The target is a bacterial transcription regulator AsnC/Lrp ligand binding domain-containing protein.

Target sequence: MSKEVSFSAELLCLLEENPLRSSETLAKLLGREAAEVEQEIARLEKEKVILAYKAIVDDEKAQRRTVKAVIEVKLVPERGGGFDRLAQRIARYSEVTSCFLMSGGYDLLVFLEGSTLQEVARFVSEKLATLHGVTSTATHFMLRTYKEQGILVGEAVDTSRLSISP

Starting nanobody binder, numbered sequentially along its chain: QWQLVESGGGLVQAGGSLRLSCTASGFTFSLSNMGWYRQTAGNEREWVALIASSGSTKYADSVKGRFTISRDNAKNTVYLQMNSLKPEDTAVYYCTAGVFLDANRYRKYWGQGTPVTVSS

This is the structural model for those sequences.
């Protein structure tokens, strides 16, 4: 294992745990110079190894009014390429927050957000259903989030409001 | 029960023309997205053309300028006019209908297929 691979791998793990750690703190944890850490972070961002930094937000506490849906999609495979081209096309829609190739009974699992139920339904009818490779869809609305990206939503909040019985 | 019945396939010489028809029943045709796929022996199905319920059309690059999809909602029929046919167009052609079963479910139905052979 090369020094670059080991250094980068450890740095990525520390950033995944807490991306707000300063380069000085990261350098101490890694046994490196702060400038070296800053350069490696910049390289990882430029090369798209690090894609983004995002806050994970409790939508209810932030008083956000969003409609979230999960759509099962079946596709006709494209000649020579399976589902990849169509999946990439679907993933480019701004309403789509996640798009996964799945094993099992459907081919893609597509996560959407919109302001209203009508916006979600319109995305399906106008954008998914008119794609030539889509053979079926089934839309499921998300009612509540308990965990997001490994973070519990609503942790340490008084659970008596959830009507938990005995 | 829904039905899709294709017709108009056959044998034609290269450079010739054919018109495929597909008559539908058992769902609201005017609200459906209609289309055509084709399949050659030993290969996966290939999309050819789509006509949305709005009348908007799309074509695969391999057939643009040669094939025209149209619909007649009064006759519940979709057509594929195939001009300047090439031996590479030889396939079984399938009519498809994309239909909303309800607010949450969309399904594409398939006809039985009609064979087209283009001889050189």
């Amino acid at each position: 294992m090369s020094k670059e691979v080991s250094f980068s791998a450890e740095l990525l793990c520390l950033l995944e745990e807490n991306p707000l750690r300063s380069s000085e703190t990261l350098a101490k944890l890694l046994g490196r110079e702060a400038a070296e850490v800053e350069q490696e972070i910049a390289r990882l961002e430029k090369e798209k190894v690090i894609l983004a930094y995002k806050a994970i937000v409790d939508d209810e506490k932030a008083q956000r009014r969003t409609v979230k849906a999960v759509i099962e999609v079946k596709l006709v495979p494209e000649r020579g390429g399976g589902f990849d081209r169509l999946a990439q096309r679907i993933a480019r829609y701004s309403e789509v927050t996640s798009c996964f190739l799945m094993s099992g009974g459907y081919d893609l699992l597509v996560f959407l957000e919109g302001s209203t139920l009508q916006e979600v339904a319109r995305f399906v009818s106008e954008k998914l259903a008119t794609l030539h490779g889509v053979t079926s869809t089934a839309t499921h609305f998300m009612l509540r989030t308990y965990k997001e990206q490994g973070i519990l939503v609503g942790e340490a909040v008084d659970t008596s409001r959830l009507s938990i019985s005995p | 029960q829904w039905q899709l019945v294709e017709s108009g396939g056959g044998l034609v010489q290269a450079g010739g023309s054919l018109r495929l028809s597909c008559t539908a029943s058992g769902f609201t045709f005017s609200l459906s997205n209609m289309g055509w796929y084709r399949q050659t022996a030993g290969n996966e199905r290939e999309w050819v053309a789509l006509i949305a319920s709005s009348g908007s059309t799309k074509y695969a690059d391999s057939v643009k300028g040669r094939f025209t999809i149209s619909r007649d909602n009064a006759k519940n029929t979709v057509y594929l006019q195939m001009n300047s046919l090439k031996p590479e167009d030889t396939a079984v052609y399938y009519c498809t209908a994309g239909v909303f079963l309800d607010a949450n479910r969309y399904r594409k139905y398939w006809g039985q297929g009609t064979p087209v052979t283009v001889s050189s």

All structures and outcomes here are computed predictions, not measurements.

Is a gain, a loss or no change predicted from N33→D in the binder's CDR1? A large loss. In the starting design, N33 hydrogen-bonds to the backbone of target A129, whereas the mutant cannot be placed reliably on the target. Aspartate is similar in size, but its side chain is negatively charged and cannot donate a hydrogen bond, which may suit that backbone poorly. The starting design remains the baseline.

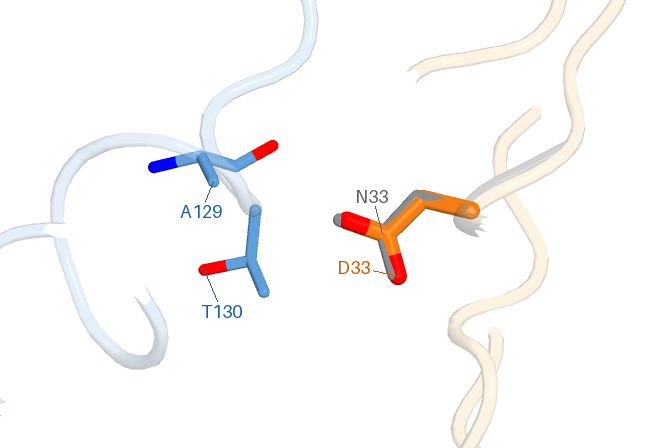
N33→D laid onto the earlier design's pose near target A129 and T130, with the old side chain gray, the new one orange and target residues blue. Only one of the repeated predictions is pictured each time, with dashes for its possible hydrogen bonds; a bond that most other predictions lack is treated as absent in the text.

Which is predicted to bind more tightly, the K108→Y mutant or the baseline? The mutant. Both CDR3 residues form a backbone hydrogen bond with target T135 and rest against it, although tyrosine gives up lysine's bonds to the backbone of target H132 and V134. Binder Y106 and R107 gain hydrogen bonds to target S136, and binder Y37 switches its bond from target H132 to G133. The ring may help CDR3 settle along the target's strand. K108→Y joins the baseline.

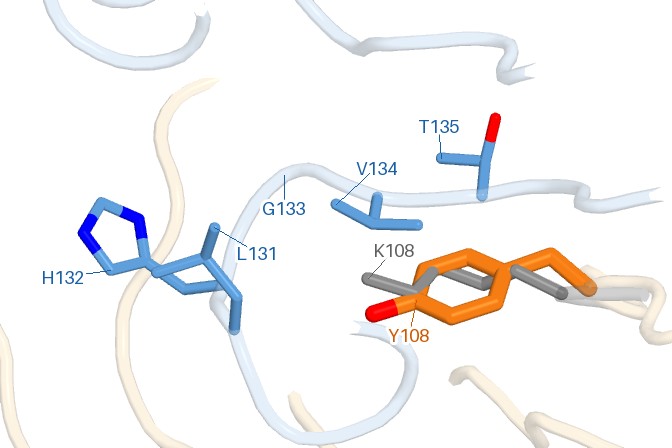
K108→Y beside target L131, H132, G133, V134 and T135.

How do K58→Q and N104→L together affect modelled binding? Favorably: it improves. In CDR2, Q58 keeps lysine's hydrogen bond to the backbone of target T130 without the positive charge. In CDR3, L104 retains the backbone bond and packing with target T139 and also reaches target F141, a natural partner for a nonpolar side chain. That contact is a plausible contributor, but neither substitution is tested alone, so the credit belongs to the pair. Both are carried forward.

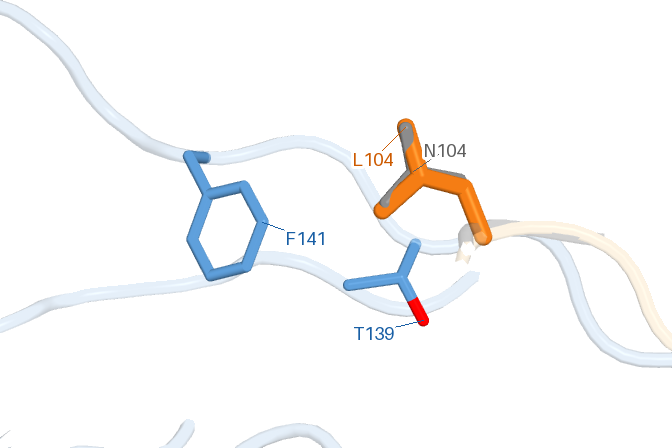
N104→L beside target T139 and F141.

Is the mutant with F100→S and L104→F a predicted upgrade or downgrade? A steep downgrade, and it is set aside. In the baseline's CDR3, F100 lies against target V124, S125 and A129, while L104 meets target T139 and F141. The mutant yields no dependable bound structure. Serine removes a broad nonpolar surface and phenylalanine may crowd the space that leucine fills, but their effects cannot be separated here.

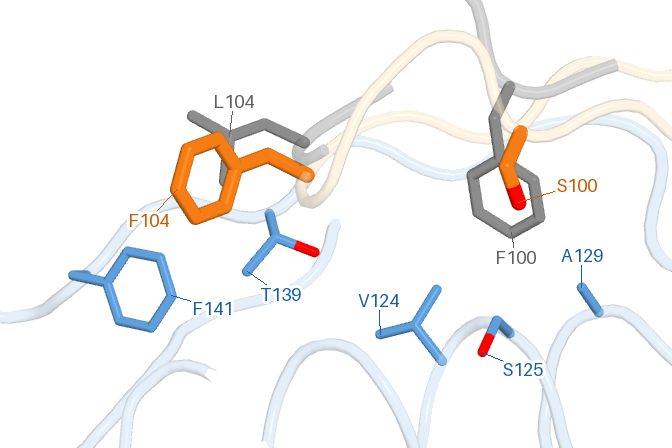
F100→S and L104→F with target V124, S125, A129, T139 and F141.

So if I introduce L104→Q and Y106→L, does predicted binding go down? Yes, it drops sharply, and the baseline stays. Y106, also in CDR3, touches target A129 and T137 and hydrogen-bonds to the backbone of each. Leucine lacks its ring and hydroxyl, while glutamine puts a polar group where binder L104 meets target F141. Either change could hurt, and the mutant's position is too uncertain to show which contacts survive.

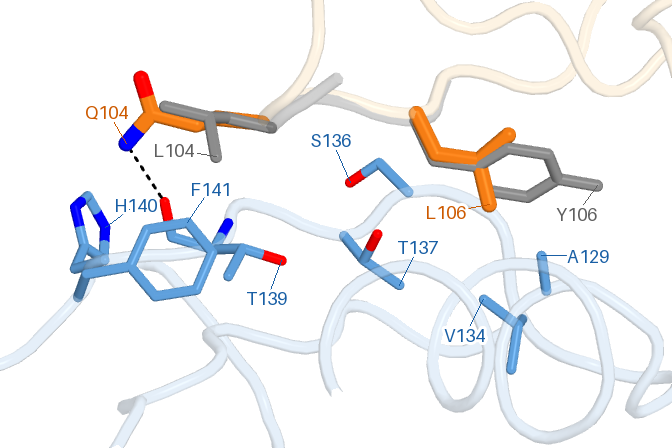
L104→Q and Y106→L with target residues including A129, T137, T139 and F141.

Does Y106→Q alone bring a computed gain, a loss or no change? A heavy loss, with no trustworthy binding arrangement, so it is dropped. Glutamine could in principle keep the backbone bond to target T137 and offer hydrogen bonds of its own. The result suggests that this is not enough, and that the flat ring lying against target A129 and T137 matters.

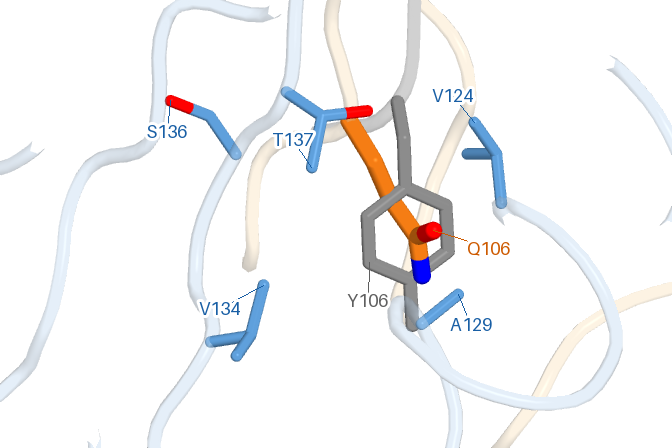
Y106→Q laid onto the earlier design's pose, with target V124, A129, V134, S136 and T137.

Between the R107→E mutant and the baseline, which is expected to hold the target more tightly? Neither; they look equivalent. Arginine at this CDR3 position hydrogen-bonds to the backbone of target T137, and glutamate bonds to target S136 instead. One polar contact replaces another, and both partners are uncharged, which may be why reversing the charge matters so little. The baseline keeps R107.

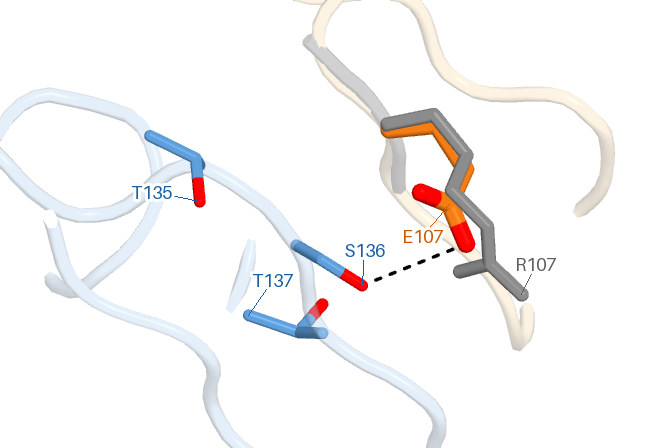
R107→E beside target T135, S136 and T137.

What is the effect of F100→V on predicted binding? Unfavorable: it suffers badly, and F100 stays. Phenylalanine spans target V124 and S125 in a helix and A129 in a loop, but with valine no convincing complex emerges. Since valine is also nonpolar, the position seems to need the reach or flat face of a large ring. The earlier failure of the mutant containing F100→S fits that reading.

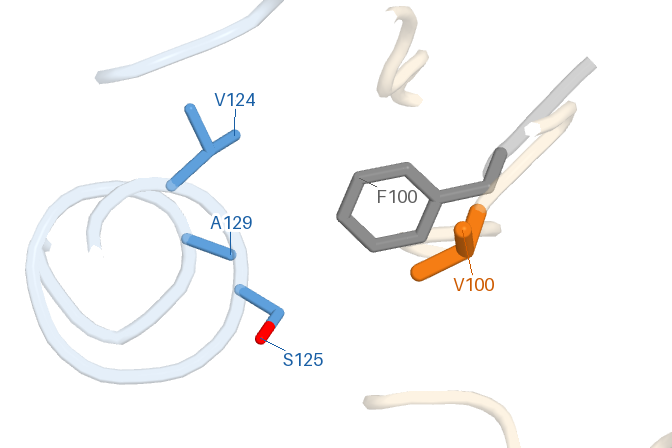
F100→V beside target V124, S125 and A129.

For modelled binding, is the A52→L mutant an upgrade or a downgrade? An upgrade. Alanine in CDR2 only grazes target T130, whereas leucine packs against it, probably filling space beside the threonine. Binder L50 shifts from target T130 to H132. Binder F100 loses contact with target V124, and binder Y106 loses its hydrogen bond to target A129, so neither of those interactions appears essential. A52→L becomes part of the baseline.

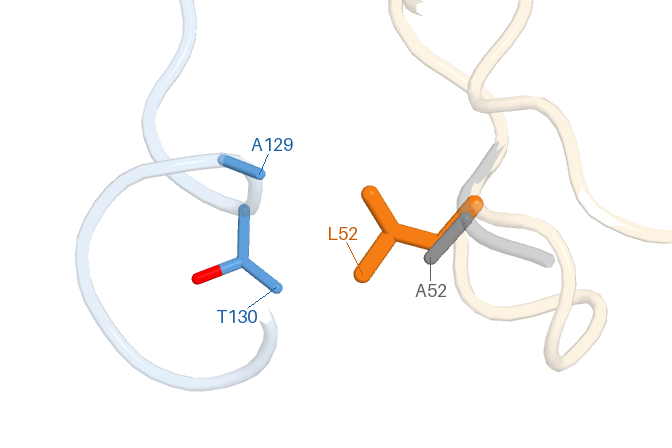
A52→L beside target A129 and T130.

If I now introduce N33→A, is binding expected to fall? Yes, it falls, so N33 is kept. Alanine loses the hydrogen bond to the backbone of target A129 and makes no consistent contact in its place. Binder F100 regains target V124, but this does not make up the difference. Taken with N33→D, the result suggests that a neutral polar side chain suits this spot better than a very short or acidic one.

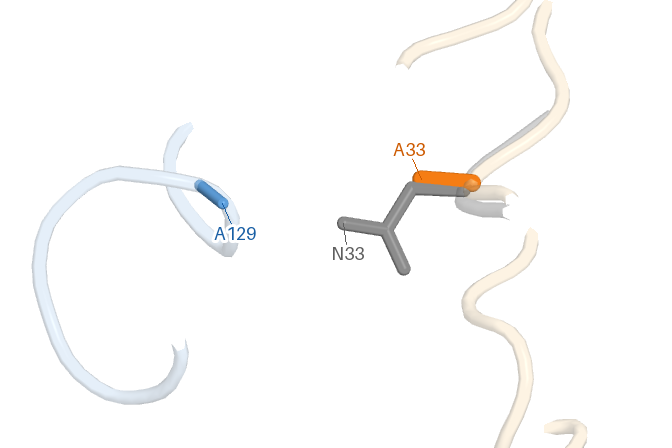
N33→A beside target A129.

Is the prediction for L50→D with Y106→H a gain, a loss or no change? A large loss, and neither is adopted. In the baseline, binder L50 in CDR2 rests on target H132 and binder Y106 on target A129, while the mutant has no well-defined placement. Burying an aspartate could be costly, as could using a smaller, more polar ring, but the pair does not reveal how much each contributes.

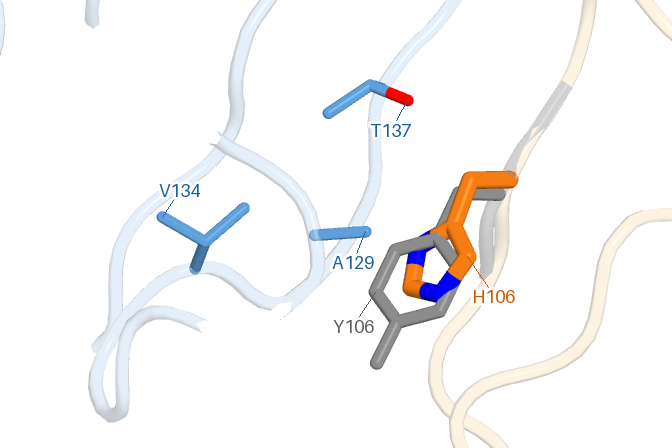
Y106→H beside target A129, V134 and T137.

Which binds more tightly in the predictions, the F100→W mutant or the baseline? Neither; they come out about level. Tryptophan keeps the contact with target S125 and trades target A129 for V124. Binder Y106 gains a hydrogen bond from its backbone to target S136, while binder N33 loses its bond to target A129, and these changes may offset each other. A second large aromatic thus appears to serve where valine does not. The baseline retains F100.

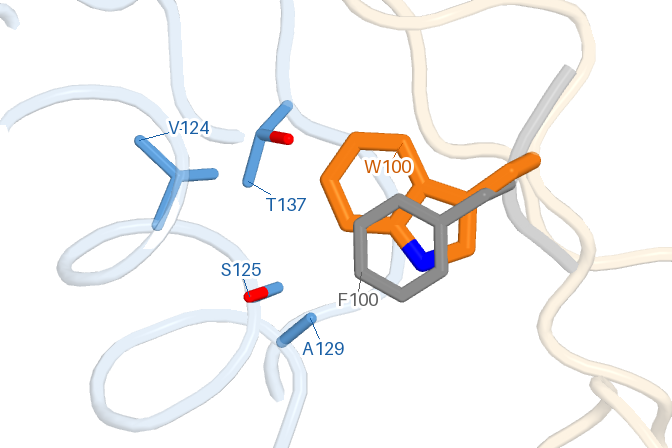
F100→W beside target V124, S125, A129 and T137.

What does Y106→W do to computed binding? It weakens it greatly, and the baseline is unchanged. Tryptophan preserves the packing on target A129 and the backbone bond to target T137, and even adds packing on target S136 and T137. Binder F100 meanwhile exchanges target A129 for V124. These contacts do not explain so large a loss. The bulkier ring may fit with strain, and touching more of the target is no guarantee of a better design.

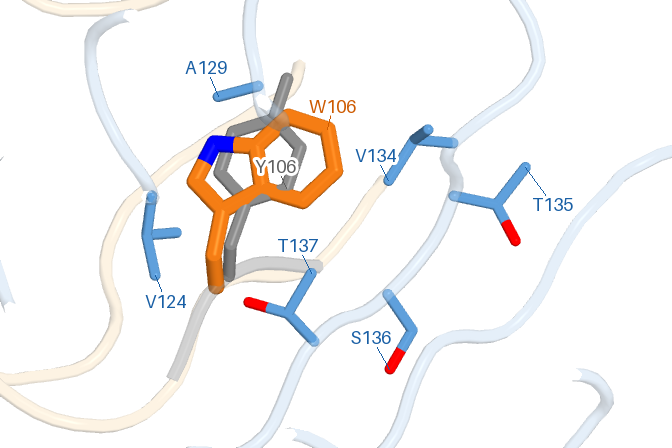
Y106→W with target residues including A129, S136 and T137.

Is the reversal Y108→K a predicted upgrade or downgrade? A downgrade, so Y108 stays. Lysine makes the same backbone bond and packing contact with target T135. Binder Y37 moves its hydrogen bond from target G133 back to H132, and binder F100 picks up target V124. The direct contacts do not distinguish the two side chains, but tyrosine is favored in both directions, perhaps through its shape or its influence on Y37.

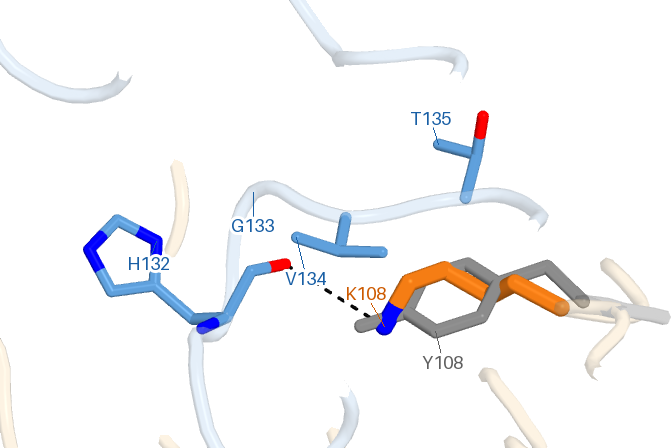
Y108→K beside target H132, G133, V134 and T135.

So if I make the substitution L52→D, does modelled binding go down? Yes, by a wide margin, and L52 is retained. Aspartate still touches target T130, while binder F100 regains target V124 and binder Y106 recovers its hydrogen bond to target A129. Lost contacts therefore do not account for the drop. A likelier cause is the cost of removing water from a charged group at a spot that accepts alanine and prefers leucine.

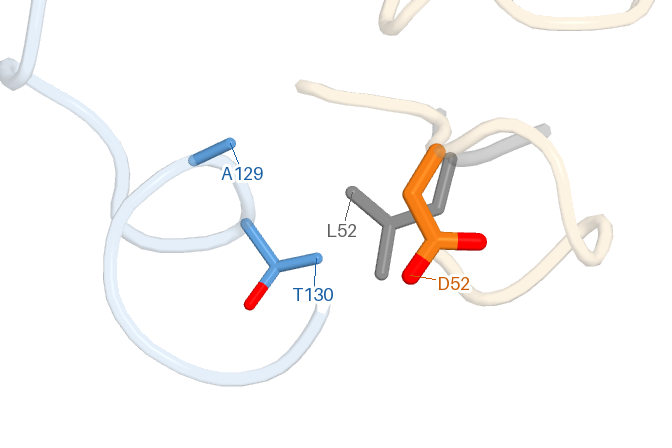
L52→D beside target A129 and T130.

Does Y106→L on its own give a predicted gain, a loss or no change? A severe loss, leaving the baseline as it is. Tyrosine lies on target A129 and pairs its backbone with target T137, but the leucine mutant finds no reliable position. This substitution is thus damaging even without L104→Q, and nonpolar character alone does not appear to replace tyrosine's shape.

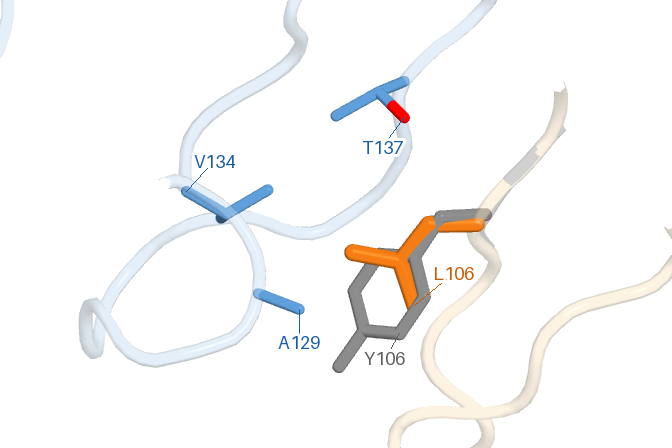
Y106→L beside target A129, V134 and T137.

Which design comes out best overall? The one carrying A52→L, K58→Q, N104→L and K108→Y. It is predicted to bind far better than the starting nanobody, with moderate confidence in the modelled interface.

Its sequence: QWQLVESGGGLVQAGGSLRLSCTASGFTFSLSNMGWYRQTAGNEREWVALILSSGSTQYADSVKGRFTISRDNAKNTVYLQMNSLKPEDTAVYYCTAGVFLDALRYRYYWGQGTPVTVSS

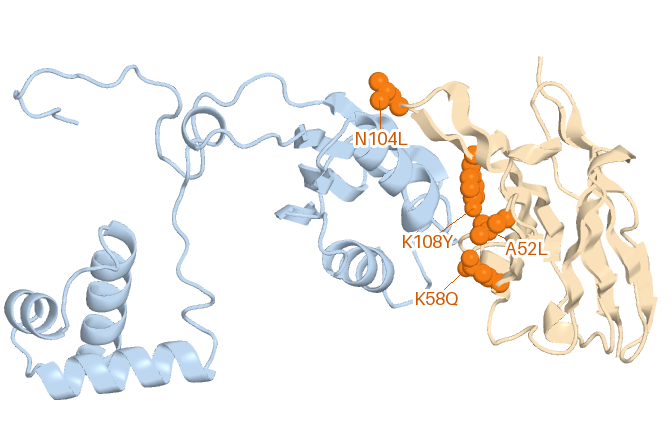
The whole final complex, with the target pale blue, the binder pale orange and the side chains that differ from the start as orange spheres.

What does this target want from a binder? The predictions favor a CDR3 that runs along the target's strand, with binder positions 104, 106 and 108 making backbone hydrogen bonds to target T139, T137 and T135. They favor tyrosine at 106 over every replacement tried, tyrosine over lysine at 108, and a large aromatic, F or W, at 100 against the helix around target S125. Position 107 accepts either arginine or glutamate.

Outside CDR3, they favor binder N33 beside target A129 and leucine at 52 against target T130. Binder Q58 is favored together with L104, which reaches target F141. Binder W47 and L50 cover target H132, and binder Y37 and W110 meet target V76, though none of these four is tested alone. The predictions argue against aspartate at 33 or 52, alanine at 33, a small side chain at 100, and exchanging Y106 for something either smaller or bulkier.